The target is YlxQ, a putative ribosomal protein from Eubacteriales. Its binding site here spans a helix face, the neighboring beta strand and the C-terminal end of the chain.

Target sequence: MENRKKVQSMIGMAYKAGRVISGEDPVRFALKKNNIKLLIIAEDASENTKKRFINSAVYYHIPYFIYMTKEELSISLGQKIRSIAGITDEGFSDYLISLLNKY

Starting nanobody: DVQLVESGGGLVQPGGSLRLSCAASGFTSSIKAMGWFRQAPGKEREFIGAIILALDLTFYAVSVKGRFTISRDNSKNTLYLQMNSLRPEDTAVYYCAAQSRDGGFFANFFDYWGQGTLVTVSS

Predicted starting complex, target first:
Amino acid sequence: MENRKKVQSMIGMAYKAGRVISGEDPVRFALKKNNIKLLIIAEDASENTKKRFINSAVYYHIPYFIYMTKEELSISLGQKIRSIAGITDEGFSDYLISLLNKY
Amino acid sequence: DVQLVESGGGLVQPGGSLRLSCAASGFTSSIKAMGWFRQAPGKEREFIGAIILALDLTFYAVSVKGRFTISRDNSKNTLYLQMNSLRPEDTAVYYCAAQSRDGGFFANFFDYWGQGTLVTVSS
């Protein structure tokens, strides 16, 4: 509840700091280069998109969360509608994980 | 509100096979993934494998891939671990675990744990 707004705000801060890669192809390439520290998959992403990116996250040992809609993510990502966002900074990622895993 | 009970552990010779069961009860509709971990004496818990229930996708640690198979019986809310070609280094307490949230297959992301079943692989 409050954590959802904190997560959205923190992703926005990471985005403004240049620490977010978003979109299926950019994230797929960044995963291969080991540049992603945390993966966020939109709740309303297609089942095929979820399967592909969960498989990749597990393969590369990257934590992932299915969290927020594409619309909610767009607020954080400069109004870009995306089904996938990757956090590239360990500090932002660790803090986001602490929010997403506390329940 | 979810309980997990493992069974099927025991003593087996190297090269042998063993099948572990994990019966889930309680509020099982909340579970998104189930998996197996093991812990050898003096070591941290090690991820073995898991299944994401809604997607029917299974995952395995490199150390067991090709030797261990995860399956389930939805009518009985039971997860299985078929272990083949067992080695002495597979000796451990095996834990069934379940998560109600995403996050990946890190131990701290699993909300529910069984008490474990001992598997000993020895001549």
């Amino acid at each position: 509840m409050e954590n959802r707004k904190k997560v959205q705000s923190m992703i926005g801060m990471a985005y403004k700091a240049g620490r977010v890669i978003s979109g299926e192809d950019p994230v797929r390439f960044a995963l291969k280069k080991n540049n992603i520290k945390l993966l966020i998959i939109a709740e309303d992403a297609s089942e095929n998109t979820k399967k592909r990116f969960i498989n990749s996250a597990v393969y590369y040992h990257i934590p992932y969360f299915i969290y927020m809609t594409k619309e909610e993510l767009s607020i954080s990502l400069g109004q870009k509608i995306r089904s996938i966002a990757g956090i590239t900074d360990e500090g932002f990622s660790d803090y986001l994980i602490s929010l997403l895993n506390k329940y | 509100d979810v309980q997990l009970v493992e069974s099927g552990g025991g003593l087996v010779q190297p090269g042998g096979s063993l099948r572990l069961s994990c019966a889930a009860s309680g509020f099982t509709s909340s579970i998104k993934a189930m998996g197996w971990f093991r812990q050898a004496p003096g070591k941290e818990r090690e991820f073995i494998g898991a299944i994401i229930l809604a997607l029917d996708l299974t995952f395995y640690a490199v150390s067991v891939k090709g030797r261990f198979t995860i399956s389930r019986d939805n009518s009985k809310n039971t997860l299985y671990l078929q272990m083949n070609s067992l080695r002495p280094e597979d000796t451990a307490v095996y834990y069934c675990a379940a998560q109600s949230r995403d996050g990946g297959f890190f131990a701290n992301f699993f909300d529910y744990w069984g008490q474990g079943t001992l598997v000993t692989v020895s001549s």

Numbering runs sequentially along each chain, without an antibody scheme. Every structure below, and every gain, loss or tie in binding, was computed rather than measured. Each mutant was built on the baseline, the best design up to that point, and its substitutions were carried forward only where stated.

## Mutant 1: position 59

The first substitution was phenylalanine 59 to lysine, in the binder's CDR2 loop, where the ring had rested on the target's Ile54 and Asn55. Modeling suggested that this loosened binding greatly. No reliable pose emerged, probably because a charged side chain suits this partly hydrophobic helix face poorly.

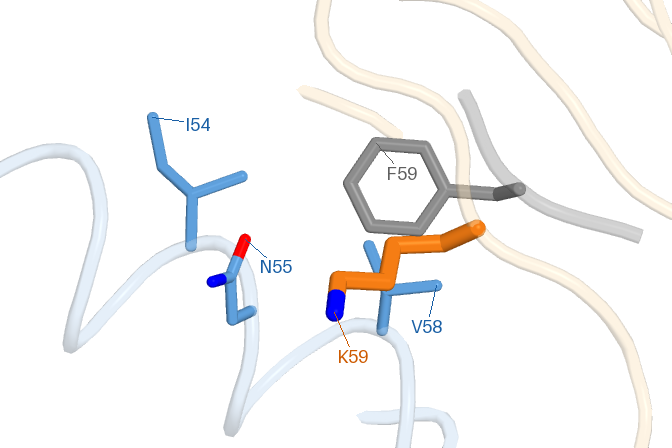
Phenylalanine 59 to lysine, with the old side chain gray, the new one orange, and target Ile54, Asn55 and Val58 blue. Dashes in these pictures mark polar contacts in a single prediction; some don't hold up in repeat predictions, and the text doesn't count them.

## Mutant 2: positions 55, 59 and 105

This mutant combined leucine 55 to histidine, phenylalanine 59 to leucine and, in CDR3, phenylalanine 105 to leucine. Leu55 had grazed target Glu47, Phe59 had covered target Ile54 and Asn55, and Phe105 had leaned on target Val58. The mutant was predicted to underperform the baseline. Its placement was uncertain, and no single substitution could be blamed.

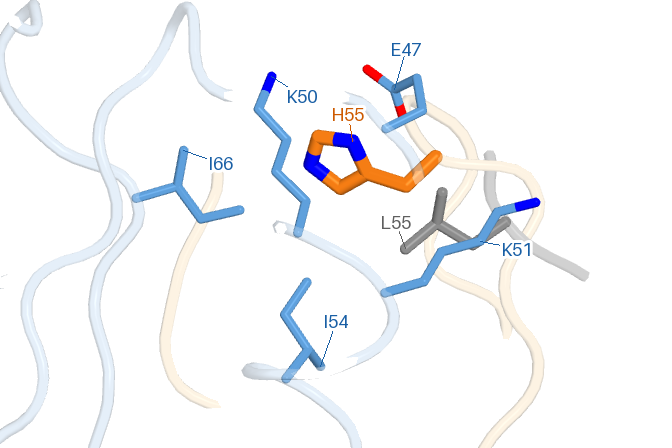
Leucine 55 to histidine, near target Glu47, Lys50 and Lys51.

## Mutant 3: positions 55, 102 and 103

Next came leucine 55 to arginine, aspartate 102 to tryptophan and glycine 103 to valine. Leu55 had skimmed target Glu47, while in CDR3 Asp102 had lain against target Ile66 and Gly103 had brushed target Tyr64 and Phe65. Computed binding came out much weaker. There was no dependable pose, though bulkier residues may have crowded the target's strand.

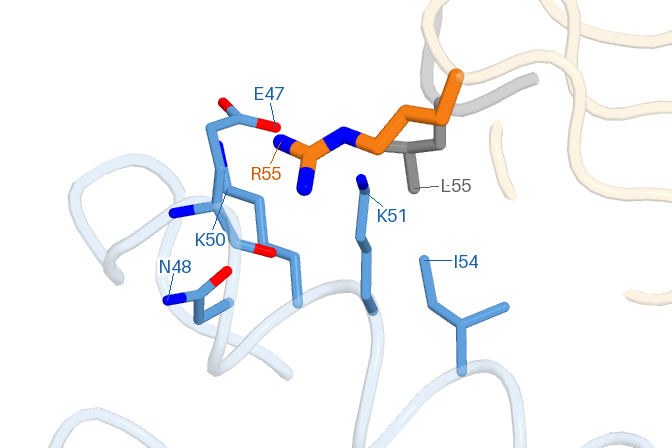
Leucine 55 to arginine, overlaid on the baseline pose near target Glu47, Lys50 and Lys51.

## Mutant 4: positions 55, 101 and 106

Leucine 55 to glutamate, beside target Glu47, accompanied arginine 101 to valine and phenylalanine 106 to isoleucine. In CDR3, Arg101 had touched target Tyr103, and Phe106 the target loop of His61, Ile62 and Pro63. The prediction was strongly unfavorable. With no settled pose, charge repulsion and lost packing remained only possible causes.

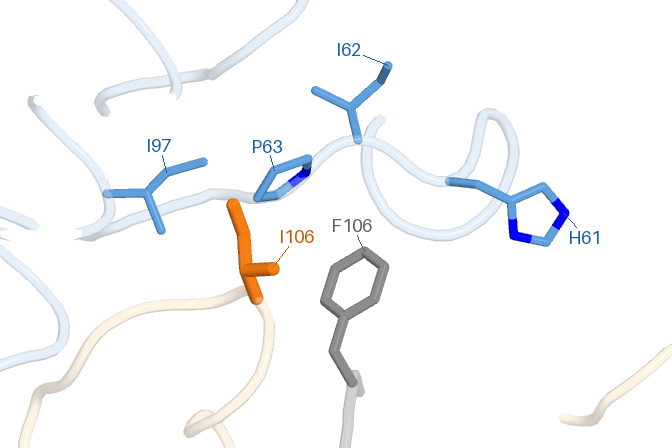
Phenylalanine 106 to isoleucine, overlaid on the baseline pose near target His61, Ile62 and Pro63.

## Mutant 5: positions 52 and 103

Isoleucine 52 to valine, in CDR2, was paired with glycine 103 to alanine. Both old residues had made only glancing contact, Ile52 with target Ile54 and Tyr64, and Gly103 with target Tyr64 and Phe65. Binding was expected to rise sharply, and this became the baseline.

Ala103 packed against target Phe65 and hydrogen-bonded through its backbone to target Tyr64, which Val52 still only brushed. Binder Asp102 gained a main-chain hydrogen bond with target Ile66, and binder Phe105 reached target Ile54. The alanine may have seated CDR3 along the strand, although the two substitutions shared the credit.

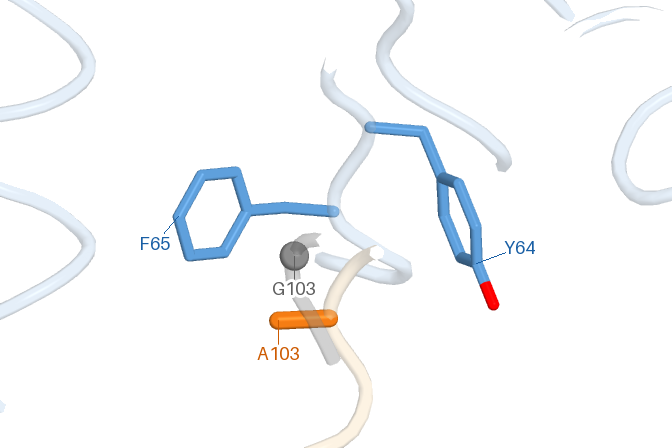
Glycine 103 to alanine, beside target Tyr64 and Phe65.

## Mutant 6: positions 102 and 103

Aspartate 102 to threonine and alanine 103 to glycine altered the stretch lying along target Tyr64, Phe65 and Ile66. The modeled complex suggested much looser binding. Gly103 bonded to the backbone of target Tyr64 but lost the packing on Phe65. Thr102 still bonded to target Ile66, though no longer backbone to backbone. Poorer strand pairing apparently outweighed a new bond from binder Arg101 to target Leu100.

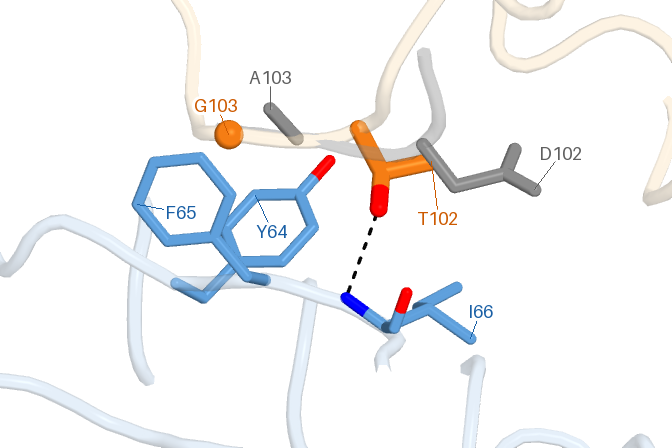
Aspartate 102 to threonine and alanine 103 to glycine, along target Tyr64, Phe65 and Ile66.

## Mutant 7: position 59

Phenylalanine 59 to leucine, now alone, replaced a ring that touched target Lys51, Ile54 and Asn55. This binder outperformed the baseline in predicted binding and replaced it. Leu59 met target Ile54, Asn55 and Val58. Binder Leu55 settled onto target Lys51, and binder Leu57 onto target Ile54, which binder Phe105 left. The smaller side chain perhaps let its CDR2 neighbors approach the helix.

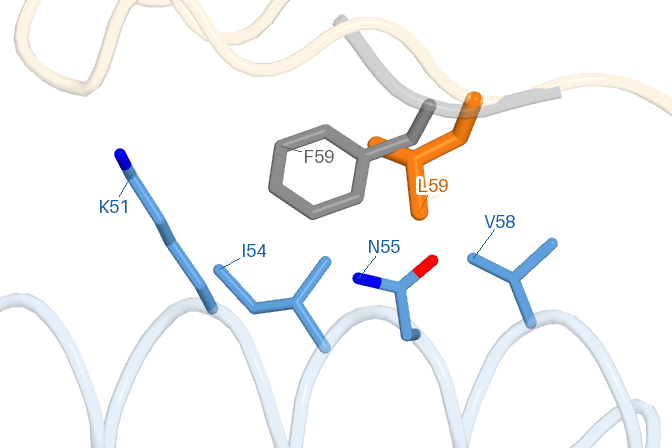
Phenylalanine 59 to leucine, beside target Lys51, Ile54, Asn55 and Val58.

## Mutant 8: position 102

Aspartate 102 to isoleucine changed a residue that both packed against target Ile66 and paired with its backbone. Modeled binding came out weaker. Ile102 kept both interactions, while binder Arg101 stopped packing against target Asn101. The local contacts did not explain the loss.

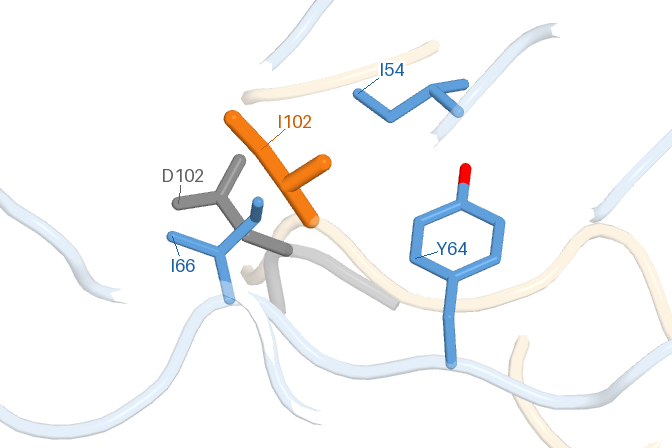
Aspartate 102 to isoleucine, near target Ile54, Tyr64 and Ile66.

## Mutant 9: position 108

Asparagine 108 to arginine changed a CDR3 residue whose backbone hydrogen-bonded to target Asn101. The prediction showed essentially no effect, and the baseline stayed. Arg108 made the same bond, presumably because it needed no particular side chain.

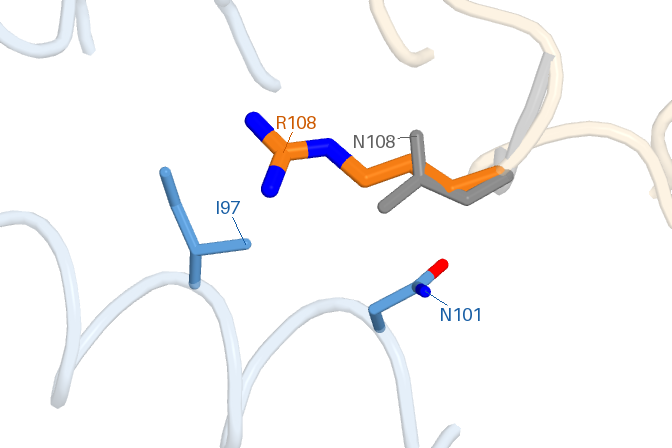
Asparagine 108 to arginine, near target Ile97 and Asn101.

## Mutant 10: positions 59, 106 and 108

This mutant carried leucine 59 to tyrosine, phenylalanine 106 to arginine and asparagine 108 to arginine. Leu59 had sat on the target helix, Phe106 on target Ile62 and Pro63, and Asn108 at target Asn101. Binding was expected to fall steeply.

Tyr59 added a hydrogen bond to target Asn55 and Arg108 kept its backbone bond, but Arg106 held only target Pro63, and binder Leu57 left target Ile54. Placing a charge against a largely nonpolar loop was a plausible cause, though it was not tested alone.

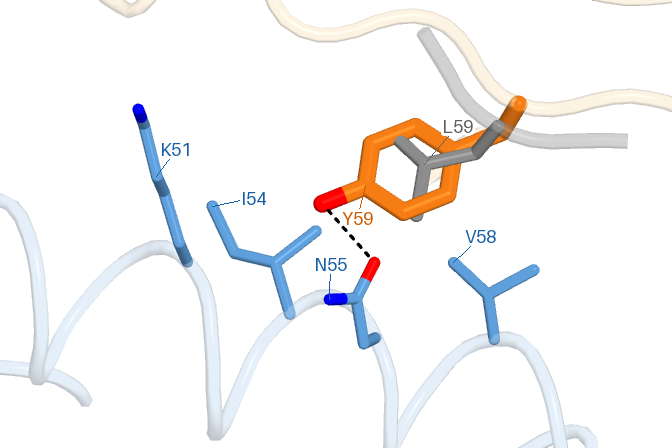
Leucine 59 to tyrosine, beside target Lys51, Ile54, Asn55 and Val58.

## Mutant 11: positions 59 and 101

Leucine 59 to phenylalanine came with arginine 101 to threonine. Leu59 had touched target Ile54, Asn55 and Val58, and Arg101 had hydrogen-bonded to target Asn101. The modeled complex suggested looser binding. Thr101 lay against target Phe65 instead, probably too short to make the bond. Binder Leu55 and Leu57 also lost helix contacts, while binder Phe105 regained target Ile54.

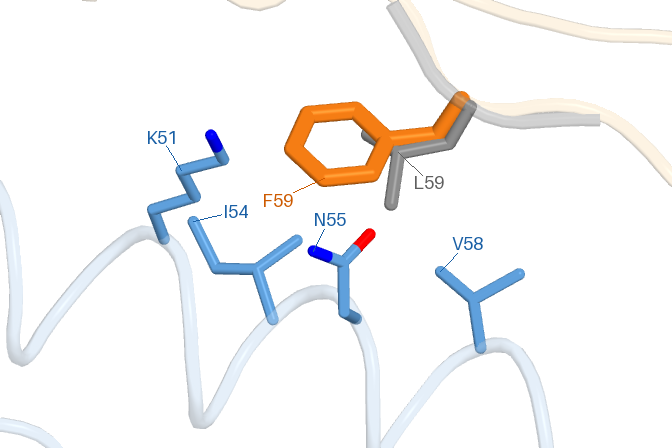
Leucine 59 to phenylalanine, beside target Lys51, Ile54, Asn55 and Val58.

## Mutant 12: positions 59 and 108

Leucine 59 to phenylalanine, on the same helix patch, was next paired with asparagine 108 to arginine, at target Asn101. The mutant roughly matched the baseline in predicted binding and was not kept. Binder Leu55 and Leu57 again lost helix contacts, but Phe59 reached target Lys51, Phe105 reached target Ile54, and the framework's Val62 met target Tyr59. These gains and losses seemed to cancel.

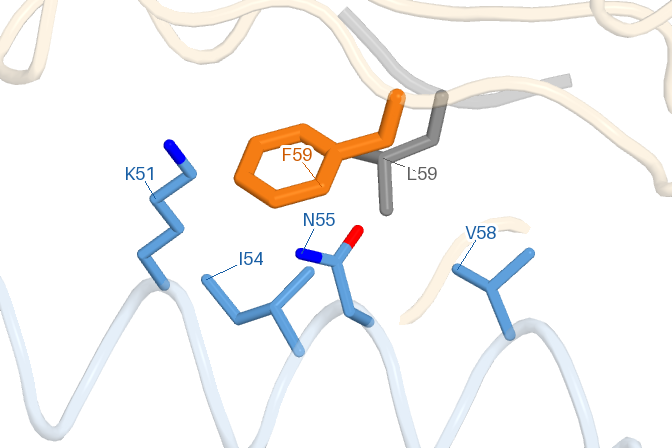
Leucine 59 to phenylalanine, with target Lys51, Ile54, Asn55 and Val58.

## Mutant 13: position 57

Leucine 57 to serine shortened a CDR2 side chain that had nestled against target Lys51 and Ile54. Computed binding came out far weaker than for the baseline. Ser57 touched only the lysine, so the likely cost was lost hydrophobic cover over the isoleucine.

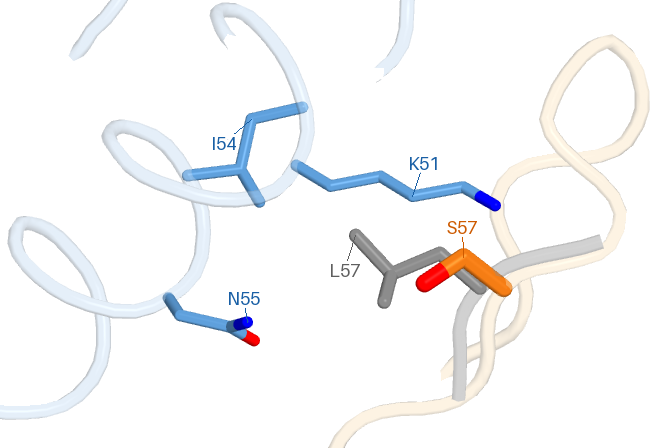
Leucine 57 to serine, near target Lys51, Ile54 and Asn55.

## Mutant 14: position 104

Glycine 104 to valine added a side chain where the CDR3 backbone paired with that of target Tyr64. The prediction was highly unfavorable, and the binder could not be placed reliably. This position may need glycine's small size or its unusual backbone angles.

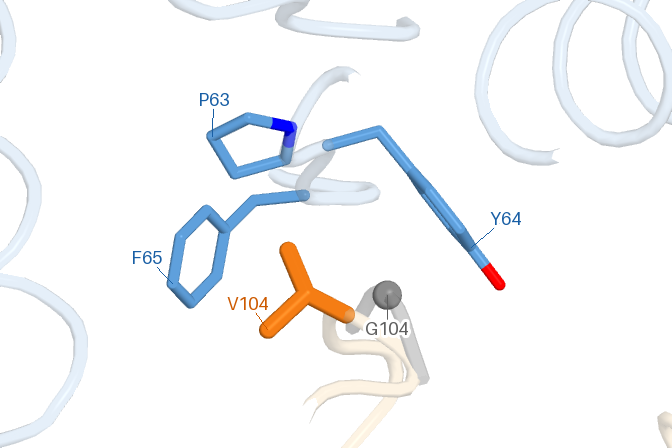
Glycine 104 to valine, near target Pro63, Tyr64 and Phe65.

## Mutant 15: positions 54, 57 and 104

Here the substitutions were alanine 54 to leucine, leucine 57 to tryptophan and glycine 104 to glutamate. In CDR2, Ala54 had grazed target Glu47 and Leu57 had covered target Lys51 and Ile54, while Gly104 had paired with target Tyr64. Binding was expected to drop sharply. No trustworthy pose resulted. Losing the glycine might have been enough, though added CDR2 bulk could have contributed.

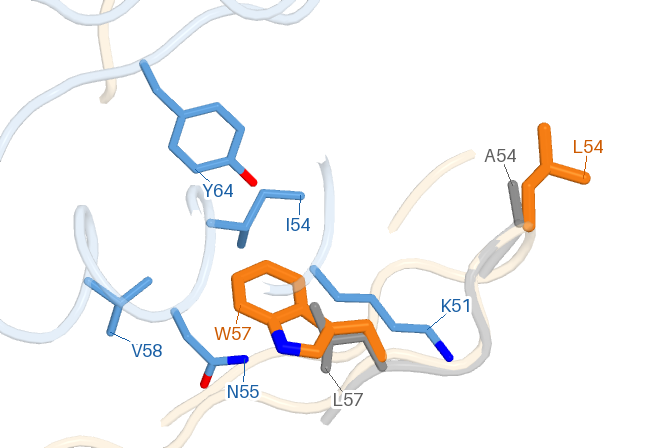
Leucine 57 to tryptophan and alanine 54 to leucine, overlaid on the baseline pose near target Lys51, Ile54 and Asn55.

## Mutant 16: positions 57, 59 and 108

This mutant joined leucine 57 to serine, leucine 59 to phenylalanine and asparagine 108 to arginine. The leucines had together covered target Lys51, Ile54, Asn55 and Val58, and Asn108 had bonded to target Asn101. The modeled complex suggested tighter binding, and this became the baseline.

Ser57 now hydrogen-bonded to target Lys51, while Phe59 packed against that lysine and target Ile54 and Asn55. Binder Val62 met target Tyr59, binder Phe105 reached target Ile54, and Arg108 kept its backbone bond. In the predictions, the serine had been costly alone and the other pair neutral. Perhaps the aromatic rings supplied the hydrophobic cover and steadied the lysine for serine's hydroxyl.

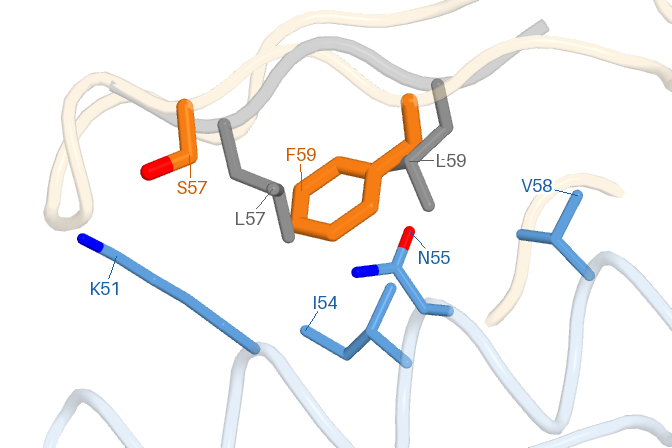
Leucine 59 to phenylalanine and leucine 57 to serine, beside target Lys51, Ile54, Asn55 and Val58.

## Mutant 17: positions 54 and 101

Alanine 54 to lysine, at the fringe of target Glu47, accompanied arginine 101 to threonine. Arg101 had hydrogen-bonded to target Asn101 and the backbone of target Tyr103. The mutant was predicted to underperform the baseline by a wide margin. Its pose was unresolved, so losing the arginine's bonds was only a suspected cause.

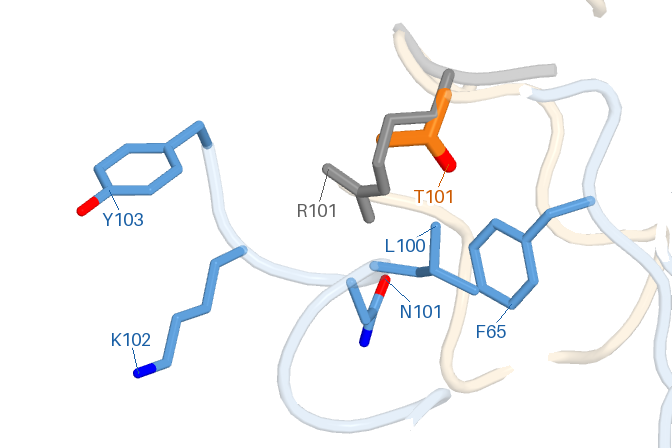
Arginine 101 to threonine, overlaid on the baseline pose near target Phe65, Asn101 and Tyr103.

## Mutant 18: positions 58, 101 and 102

Threonine 58 to alanine was combined with arginine 101 to threonine and aspartate 102 to leucine. Thr58, in CDR2, had made no lasting contact, Arg101 had held target Asn101 and Tyr103, and Asp102 had paired with target Ile66. Computed binding came out much weaker. Ala58 stayed uninvolved and Leu102 preserved the strand contacts, but Thr101 merely brushed target Tyr103. That pointed to the missing arginine without isolating it.

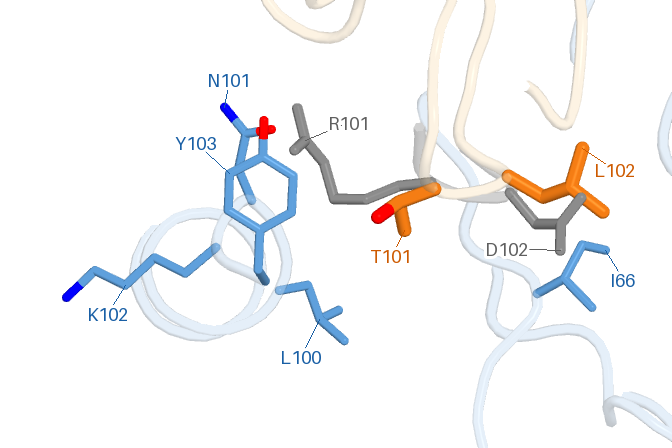
Arginine 101 to threonine and aspartate 102 to leucine, near target Ile66, Asn101 and Tyr103.

## What this target wants

The best design was mutant 16, predicted to bind far better than the start, with a confidently modeled interface. It carried isoleucine 52 to valine, leucine 57 to serine, glycine 103 to alanine and asparagine 108 to arginine.

Final sequence: DVQLVESGGGLVQPGGSLRLSCAASGFTSSIKAMGWFRQAPGKEREFIGAIVLALDSTFYAVSVKGRFTISRDNSKNTLYLQMNSLRPEDTAVYYCAAQSRDAGFFARFFDYWGQGTLVTVSS

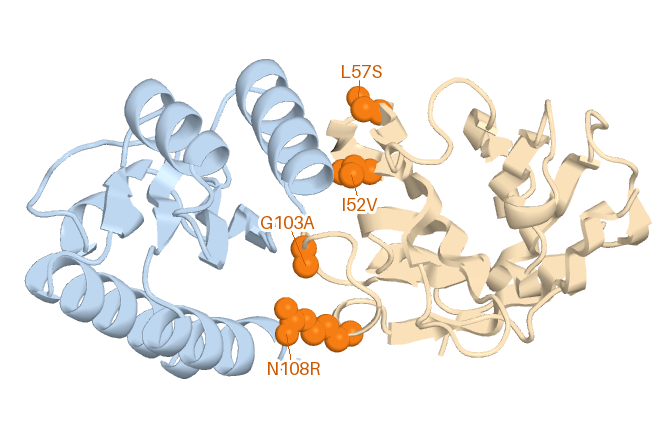
The final complex, with the target pale blue, the binder pale orange and side chains that differ from the start as orange spheres.

The predictions favored a CDR3 whose backbone ran along the target strand from Tyr64 to Ile66, using binder Asp102, Ala103 and Gly104. Aromatic residues covered the surrounding surface: binder Phe105 on target Ile54 and Val58, Phe106 on the target's His61 to Pro63 loop, and Phe109, never varied, on target Pro63, Phe65, Ile97 and Asn101. The binder's long Arg101 reached the target's C-terminal end, while position 108 accepted asparagine or arginine.

Against the helix, the predictions favored a hydrophobic residue at binder position 59, chosen together with position 57. Leu59 worked with Leu57, whereas Ser57 did well in the company of Phe59 and Arg108.

On the same evidence, the binder changes to avoid were lysine at 59, serine at 57 beside Leu59, isoleucine at 102 and a bulky residue at 104. Every mutant that replaced Arg101, Ala103 or Phe106 also lost predicted binding, although those substitutions always came with others.